# Substitutions in a minibinder against a PA2169 family protein

The target is a PA2169 family four-helix-bundle protein from Pontixanthobacter gangjinensis.

Target sequence: MTLKSLADTTFDSVKGYRQASEKAISPKLKQTLAQCADKREATLASLNSELGRIGCDQADGTVAGSAHQMWAEITGLFENGDENAVERVEEGEDYIAEKFETVLKNCDFDAQSKQIVQSAFAEIQAGERLSNQLEEQYD

Starting binder sequence: SARHEEFQRLFDAKAEKLKVIWEEALKEAREEGDEDVFIDIFFFLKMAGRIALKHGLDAELVIEQFELVAEYSRDPDMAEQAREAARELRASQ

A model of the two together, with the target as the first chain:
């Protein structure tokens, strides 16, 4: 189901931000990434509420969710912690933004679900812009 | 170097473990018509490929996993994207 798929990806994104915050070295970067995680968690809560309204299961992550975290762990052994954190987040933000955009263009939602997905997409787009700024700053 | 060889060994060990997991997931997704599994694994493999290229790691196991995505996909566009990603990664090795 399309809404569930977006929510599962958002679930992975929250974990990605939490892990990136934990791996970052700079206290300011840790705080920024934790705040991003909090915002994304609120977005996830909105998607989960809509899933509940339409009688679907809550988000529990994609099949690749734990694998993304494992790669972040492995690369963290061989990369600077701030660089690793920002790169993993930027990659994840590009992916989730593209997924939301594609789904919004190609799939039909009822009016309430569409409004929730559009609101989530706006938060994700802000996250994508921030992740690009962080990559430039920590490059 | 010893550090590079250690990275390669760890990368390969995890890629081998994931290949088994992906093959089972792809088989089930194919039977159930769950295209999201294909999309999610495909994007994970693109990230793994970029990591391999950035660090000069042998990406054969990632290439093999792209080929698994193509093999199990019933969506011609997904299969072609996976084959193209495998070719590009192989050419970059």
């Amino acid at each position: 189901m399309t809404l569930k798929s977006l929510a599962d990806t958002t679930f992975d994104s929250v974990k990605g931000y939490r892990q990136a915050s934990e791996k970052a070295i700079s206290p300011k970067l840790k705080q920024t990434l934790a705040q991003c995680a909090d915002k994304r968690e609120a977005t996830l809560a909105s998607l989960n509420s809509e899933l509940g309204r339409i009688g679907c299961d809550q988000a529990d992550g994609t099949v690749a969710g734990s694998a993304h975290q494992m790669w972040a762990e492995i690369t963290g052994l061989f990369e600077n912690g701030d660089e690793n954190a920002v790169e993993r987040v930027e990659e994840g933000e590009d992916y989730i933004a593209e997924k939301f955009e594609t789904v919004l263009k190609n799939c039909d939602f009822d009016a309430q679900s569409k409004q929730i997905v559009q609101s989530a997409f706006a938060e994700i787009q802000a996250g994508e812009r921030l992740s690009n700024q962080l990559e430039e700053q920590y490059d | 170097s010893a550090r590079h060889e250690e990275f390669q060994r760890l990368f390969d060990a995890k890629a081998e473990k994931l290949k088994v997991i992906w093959e089972e997931a792809l088989k089930e997704a194919r039977e159930e018509g769950d295209e999201d599994v294909f999309i999610d694994i495909f994007f994970f493999l693109k990230m793994a490929g970029r990591i391999a290229l950035k660090h000069g790691l042998d990406a054969e196991l990632v290439i093999e996993q792209f080929e698994l995505v193509a093999e199990y996909s019933r969506d011609p566009d997904m299969a072609e994207q996976a084959r193209e990603a495998a070719r590009e990664l192989r050419a970059s090795q």

All structures, and every verdict on whether a change strengthens, weakens or preserves binding, come from computation rather than measurement.

## The surface around target W71 and F78

Trial 1 changes L to I at position 10 and A to L at position 15 of the starting binder, and the pair pushes predicted binding downward. Both sit in binder helix 1. I10 keeps the contact with target I74 and adds F78, while L15 rests against target W71, which alanine only grazed. Binder L18, however, loses W71, so the added bulk may displace an existing contact. The starting design remains the incumbent.

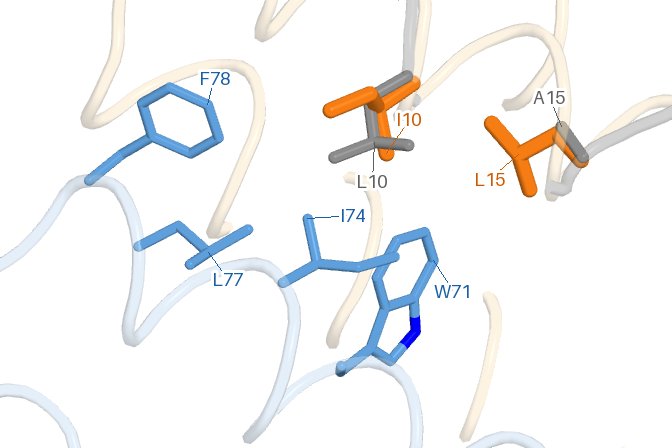
L to I at position 10 and A to L at position 15 beside target W71, I74, L77 and F78, with old side chains gray, new ones orange and target residues blue. These views use one predicted model apiece and draw its polar contacts as dashes; some don't hold up in repeat predictions, and the text doesn't count them.

In trial 2, introducing I to E at position 51 is predicted to lower binding sharply. The isoleucine, in binder helix 2, lies against target W71 and T75. Glutamate keeps W71, trades T75 for E91 and forms a salt bridge with target R88, but its charge sits close to both E87 and E91. Binder K14 and L18 also lose W71, and binder W22 loses target V63. In this setting, repulsion and looser packing probably outweigh the new ion pair.

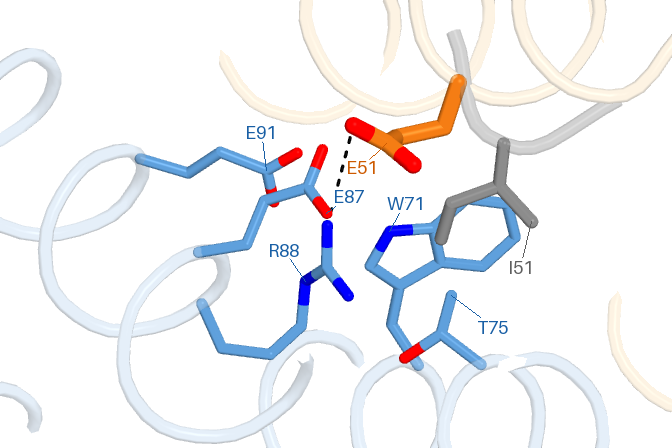
I to E at position 51, with target W71, T75, E87, R88 and E91.

When trial 3 introduces F to I at position 7 and F to G at position 11, predicted binding declines steeply. In the incumbent, binder F7 covers target I74 and F78, and binder F11 meets W71. The variant cannot be placed reliably on the target. Removing both rings strips nonpolar surface from helix 1, and glycine may also destabilize the helix, but the effects cannot be separated.

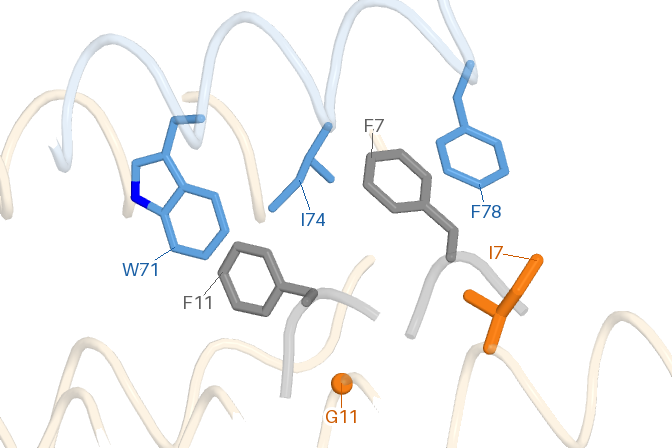
F to I at position 7 and F to G at position 11, overlaid on the incumbent's pose near target W71, I74 and F78.

Trial 4 tests F to M at position 7 alone, and the variant loses heavily to the incumbent on predicted affinity. No dependable binding arrangement emerges. Methionine is nonpolar but flexible, which suggests that this version of the binder relies on a rigid ring against target I74 and F78.

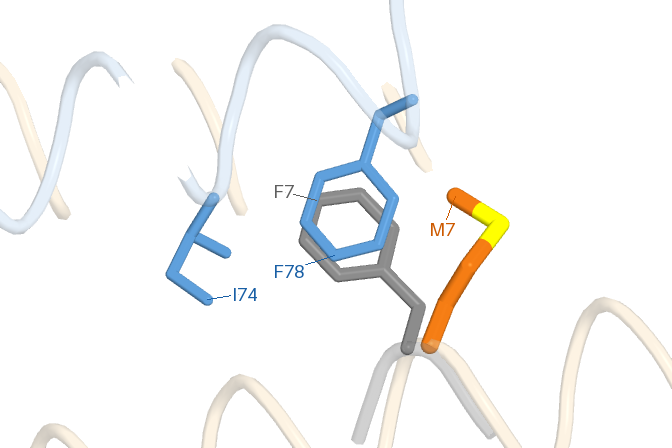
F to M at position 7, with target I74 and F78.

## The patch around target Y95 and the adjoining hydrophobic face

Trial 5 combines I to L at position 39 with F to L at position 43, which pushes predicted binding upward. Both lie in binder helix 2. I39 only brushed target Y95, whereas L39 settles against K99 and T102. L43 retains the phenylalanine's contact with Y95 and extends to target E98 and K99. Leucine plausibly suits the carbon-rich stems of these charged side chains, though neither substitution can be credited alone.

Elsewhere, binder K46 gains a salt bridge with target E98, and binder E6 reaches F78. The hydrogen bond from binder D40 to target Y95 now involves the backbone, binder D36 loses its hydrogen bond to target S5, and binder I51 leaves T75. Both leucines are carried forward in the new incumbent.

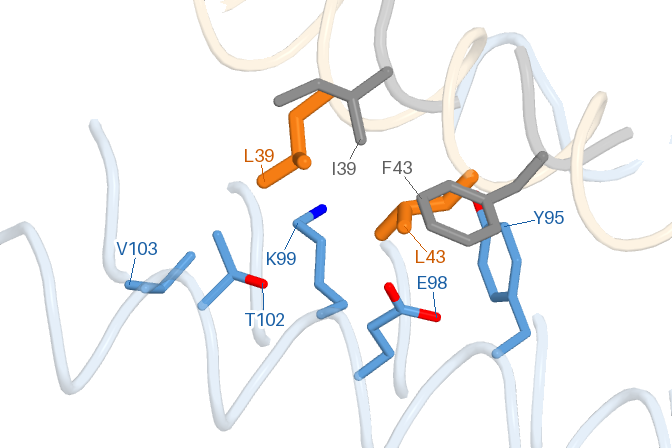
I to L at position 39 and F to L at position 43, with target Y95, E98, K99, T102 and V103.

In trial 6, introducing D to P at position 40 and F to M at position 44 is expected to lower binding greatly. Binder D40 touches target T62, makes the backbone hydrogen bond with Y95 and pairs with K99, while binder F44 fits against target A67, H68 and W71. The variant's placement is too uncertain to assign contacts. Proline removes the charge and may distort helix 2, and methionine gives up a broad ring, so either could be responsible.

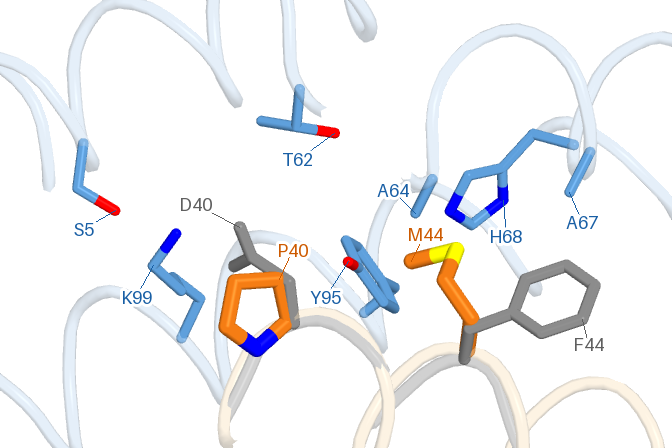
D to P at position 40 and F to M at position 44, overlaid on the incumbent's pose near target T62, A67, H68, Y95 and K99.

When trial 7 brings in E to L at position 6 and L to E at position 39, modelled binding declines sharply. Binder L6 touches target F78, as the glutamate did. E39 holds no lasting contact where leucine met target K99 and T102. Binder R3 also loses its hydrogen bond to the backbone of target L77, and binder K14 and L18 lose W71. Position 39 is the likelier cause, since a nearby lysine evidently does not ensure a salt bridge to replace the lost packing.

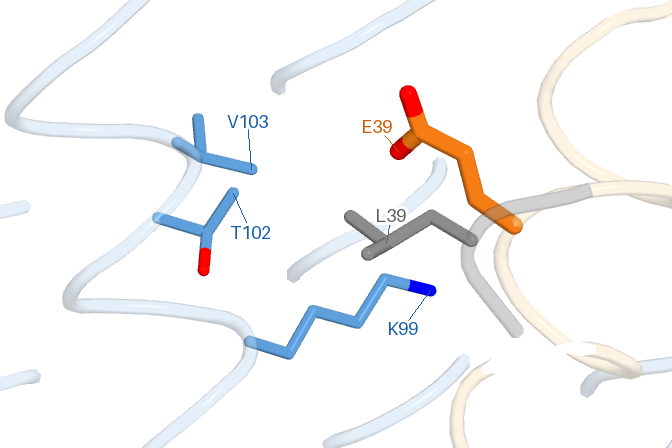
L to E at position 39, with target K99, T102 and V103.

Trial 8 pairs F to Y at position 7 with L to Q at position 43, and the variant falls far behind the incumbent on predicted affinity. It yields no trustworthy model of the complex. Binder F7 had been nestled among target I74, T75 and F78, and binder L43 against Y95, E98 and K99. Each substitution adds a polar group that may be costly to bury, but their shares of the loss are unknown.

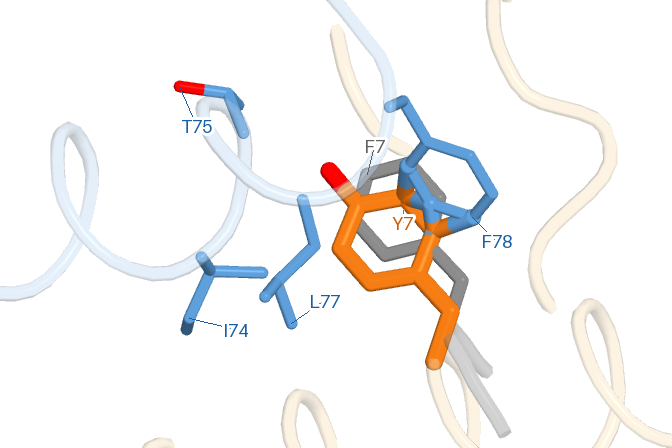
F to Y at position 7, with target I74, T75, L77 and F78.

In trial 9, L to K at position 18 together with L to F at position 43 pushes predicted binding far downward. Binder L18 lay across target A67, M70 and W71, and lysine replaces those contacts with a hydrogen bond to the backbone of A64. The restored F43 touches target Y95, K99 and T102 but misses E98. The whole binder shifts, gaining some helix 1 contacts while losing those of R3 with target L77, K14 with W71 and W22 with V63. The starting design accommodated F43, so charge on the nonpolar patch at position 18 is the stronger suspect.

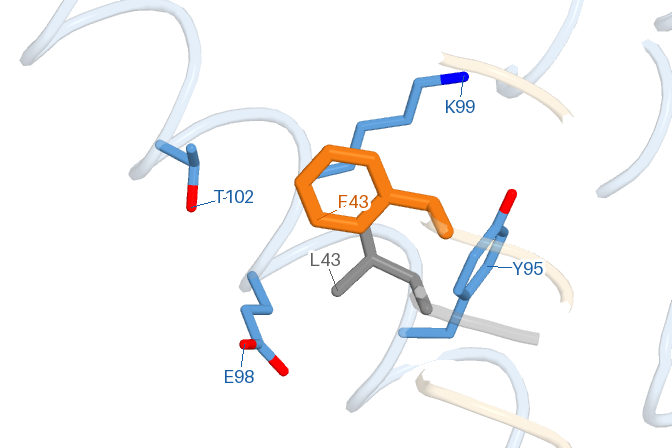
L to F at position 43, with target Y95, E98, K99 and T102.

## The target-facing side of binder helix 1

In trial 10, introducing A to F at position 15 is predicted to lower binding. Alanine sat at the fringe of target W71, and the larger ring finds no steady partner. Binder L18 loses W71, and binder W22 exchanges its packing against target V63 and A64 for a hydrogen bond to the V63 backbone. New contacts from binder F7 to W71 and binder V37 to V63 apparently do not compensate. As in trial 1, bulk here seems to disturb its neighbors.

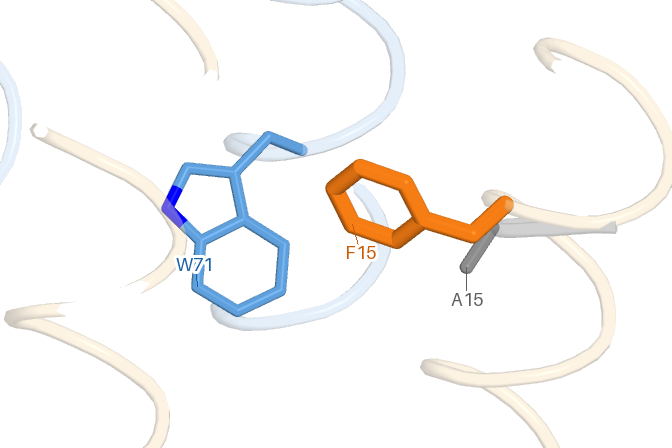
A to F at position 15, with target W71.

When trial 11 introduces F to M at position 7 and L to N at position 39, computed binding declines steeply, and the binder has no well-defined position on the target. The substitutions remove the ring that met target I74, T75 and F78 and the leucine that met K99 and T102. M7 was already damaging in the starting design, so this trial says little about asparagine itself.

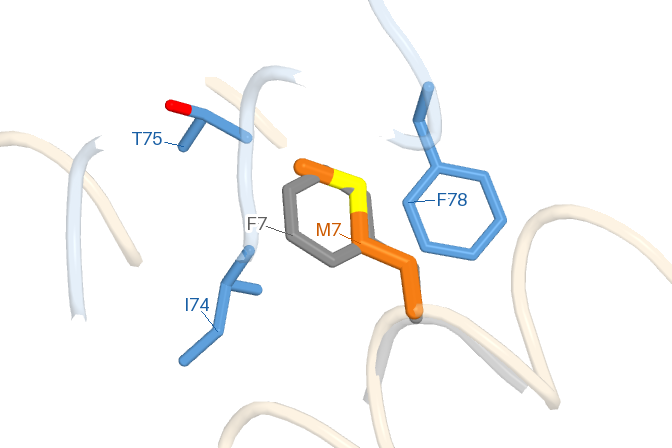
F to M at position 7, with target I74, T75 and F78.

Trial 12 changes E to Q at position 6 and A to V at position 15, and the variant loses to the incumbent on predicted affinity by a wide margin. Binder Q6 keeps the contact with target F78, V15 leans on W71, and binder R50 gains a salt bridge with target D94. Yet binder L18 again loses W71, and binder W22 loses V63 and A64. Every enlargement at position 15 has now accompanied the same L18 loss, which points to crowding, although Q6 may contribute.

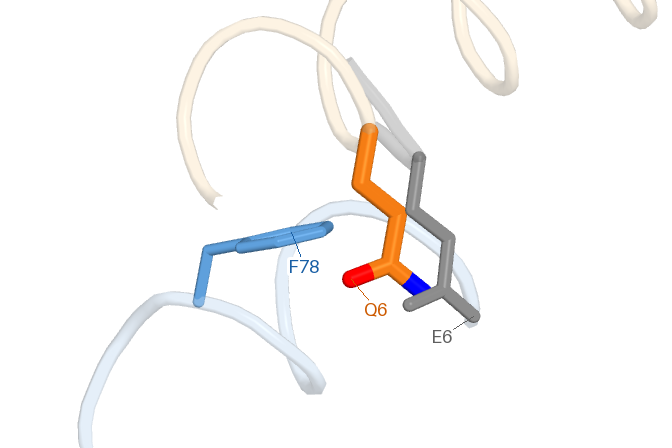
E to Q at position 6, with target F78.

In trial 13, F to W at position 7 pushes modelled binding strongly downward. Tryptophan keeps target F78 but gives up I74 and T75. Binder E6 and L10 lose F78, and binder R3 loses its hydrogen bond to the backbone of target L77. The larger ring probably fits poorly and unsettles the start of helix 1, so aromatic character alone is insufficient.

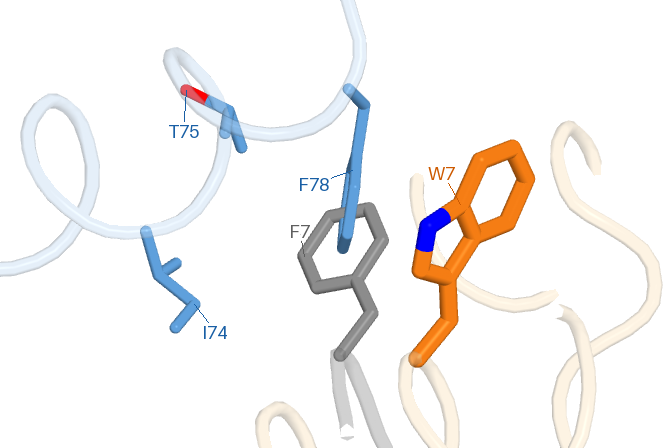
F to W at position 7, with target I74, T75 and F78.

## The polar contacts of helix 2 and the start of helix 1

In trial 14, introducing E to D at position 6 and D to S at position 40 is expected to lower binding. Binder D6 still touches target F78. S40 preserves the backbone hydrogen bond with target Y95, but loses T62 and replaces the salt bridge to K99 with a hydrogen bond. Binder D36 takes over the pairing with K99, while binder L18 loses W71 and binder W22 loses V63. Serine seems an incomplete stand-in for aspartate, though the substitution is not tested alone.

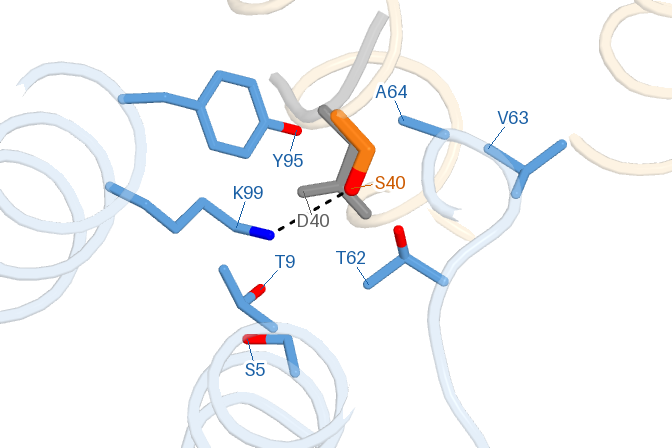
D to S at position 40, with target T62, Y95, K99 and their neighbors.

When trial 15 introduces E to L at position 6 and D to H at position 36, predicted binding improves. Binder L6 keeps the contact with target F78, now offering the ring a wholly nonpolar partner. D36 touched only target S5, whereas H36 also lies against T2 and forms a hydrogen bond with it. Binder R3 moves its hydrogen bond from the backbone of target L77 to that of F78. Either substitution could supply the gain, and both pass into the new incumbent. The presence of L6 here also strengthens the case against E39 in trial 7.

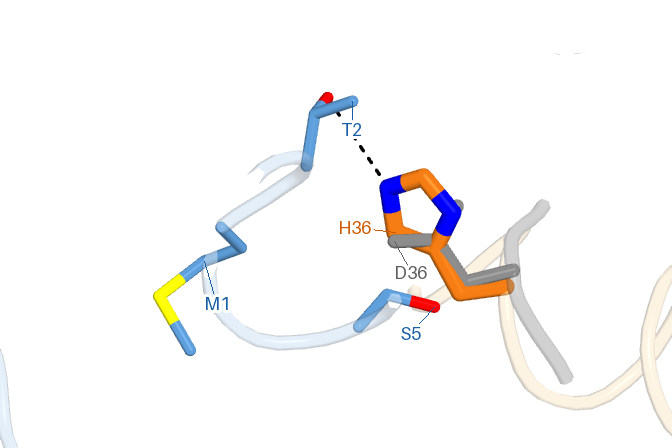
D to H at position 36, with target M1, T2 and S5.

Trial 16 combines D to H at position 40 with I to W at position 51, and the variant trails the incumbent badly on predicted affinity. No credible docking arrangement is found. Histidine removes the negative charge that paired with target K99, and tryptophan adds considerable bulk where isoleucine met target W71 and E91. Either might disrupt the seating of helix 2.

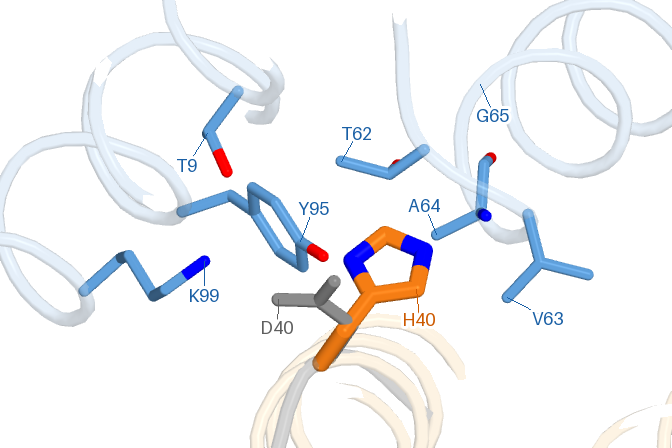
D to H at position 40, overlaid on the incumbent's pose near target T62, Y95 and K99.

In trial 17, F to M at position 7 with A to E at position 13 leaves predicted binding about where it was. Binder M7 keeps target F78 but loses I74, and position 13 makes no sustained target contact before or after. The contacts do not explain why methionine is tolerated here after the losses in trials 4 and 11. Support from binder L6 and H36 is one possibility, and an indirect effect of E13 is another. The incumbent is retained.

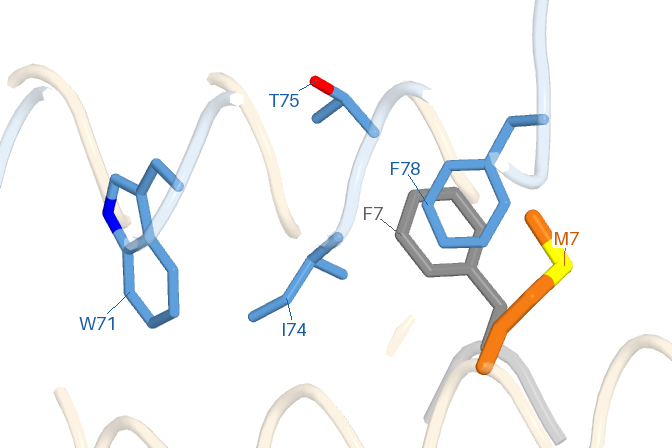
F to M at position 7, with target W71, I74, T75 and F78.

In trial 18, introducing I to E at position 51 is predicted to raise binding. Glutamate preserves the isoleucine's contacts with target W71 and E91 and adds a salt bridge with R88, although it remains near the like charge of E91. Binder F7, M47 and H55 all gain contact with W71. Unlike in trial 2, the same substitution has no T75 contact to forfeit and is not close to target E87. The substitutions accepted since then may seat the binder so that the salt bridge comes at less cost. E51 is kept.

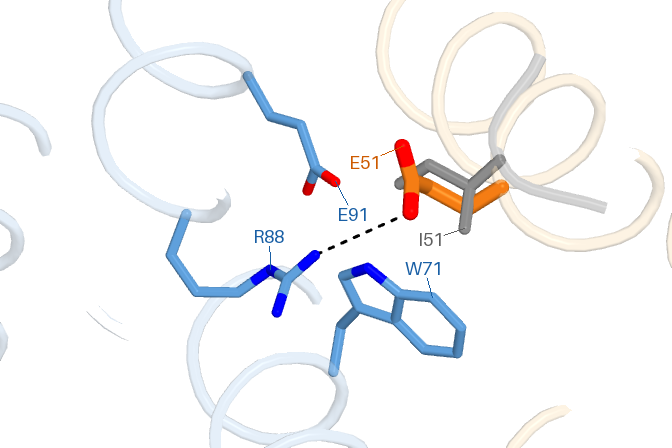
I to E at position 51, with target W71, R88 and E91.

## The complete interface

The best design overall is the trial 18 variant, which carries L6, H36, L39, L43 and E51. It is predicted to bind far better than the starting design, and its interface is modelled with confidence.

Final binder sequence: SARHELFQRLFDAKAEKLKVIWEEALKEAREEGDEHVFLDIFLFLKMAGREALKHGLDAELVIEQFELVAEYSRDPDMAEQAREAARELRASQ

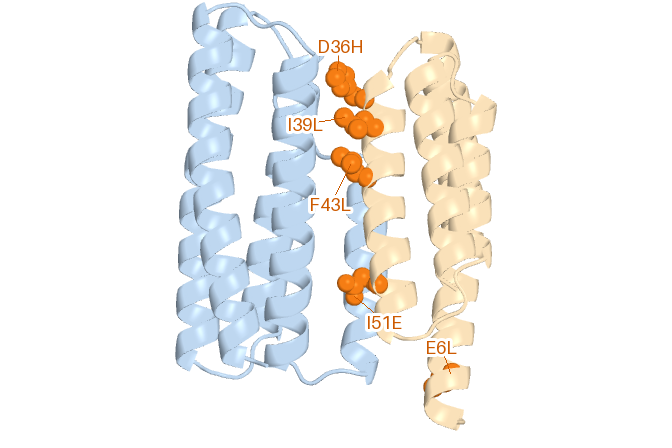
The whole final complex, with the target pale blue, the binder pale orange and the side chains that differ from the start as orange spheres.

The predictions favor broad nonpolar coverage of the target face running from V63 through A67, M70, W71 and I74 to F78. Binder L6, F7, L10, F11, L18 and W22 provide it from helix 1, joined by I41, F44 and M47 from helix 2, although several of these are never varied alone. Phenylalanine is the most dependable choice at position 7, with methionine tolerated in only one setting, and position 15 does best as alanine.

Around target Y95, E98, K99 and T102, the predictions favor leucines at binder positions 39 and 43, with aspartate at 40 to pair with K99. Histidine at 36, accepted together with L6, reaches target T2 and S5. Binder K46, R50 and K54 complement target E98, D94 and E87, while glutamate at 51 pairs with target R88 and helps only in the later background.

The changes to avoid, judging mostly from paired substitutions, are extra bulk at position 15, tryptophan at 7, loss of the rings at 11 and 44, replacement of the aspartate at 40, and polar or charged side chains at 18, 39 and 43.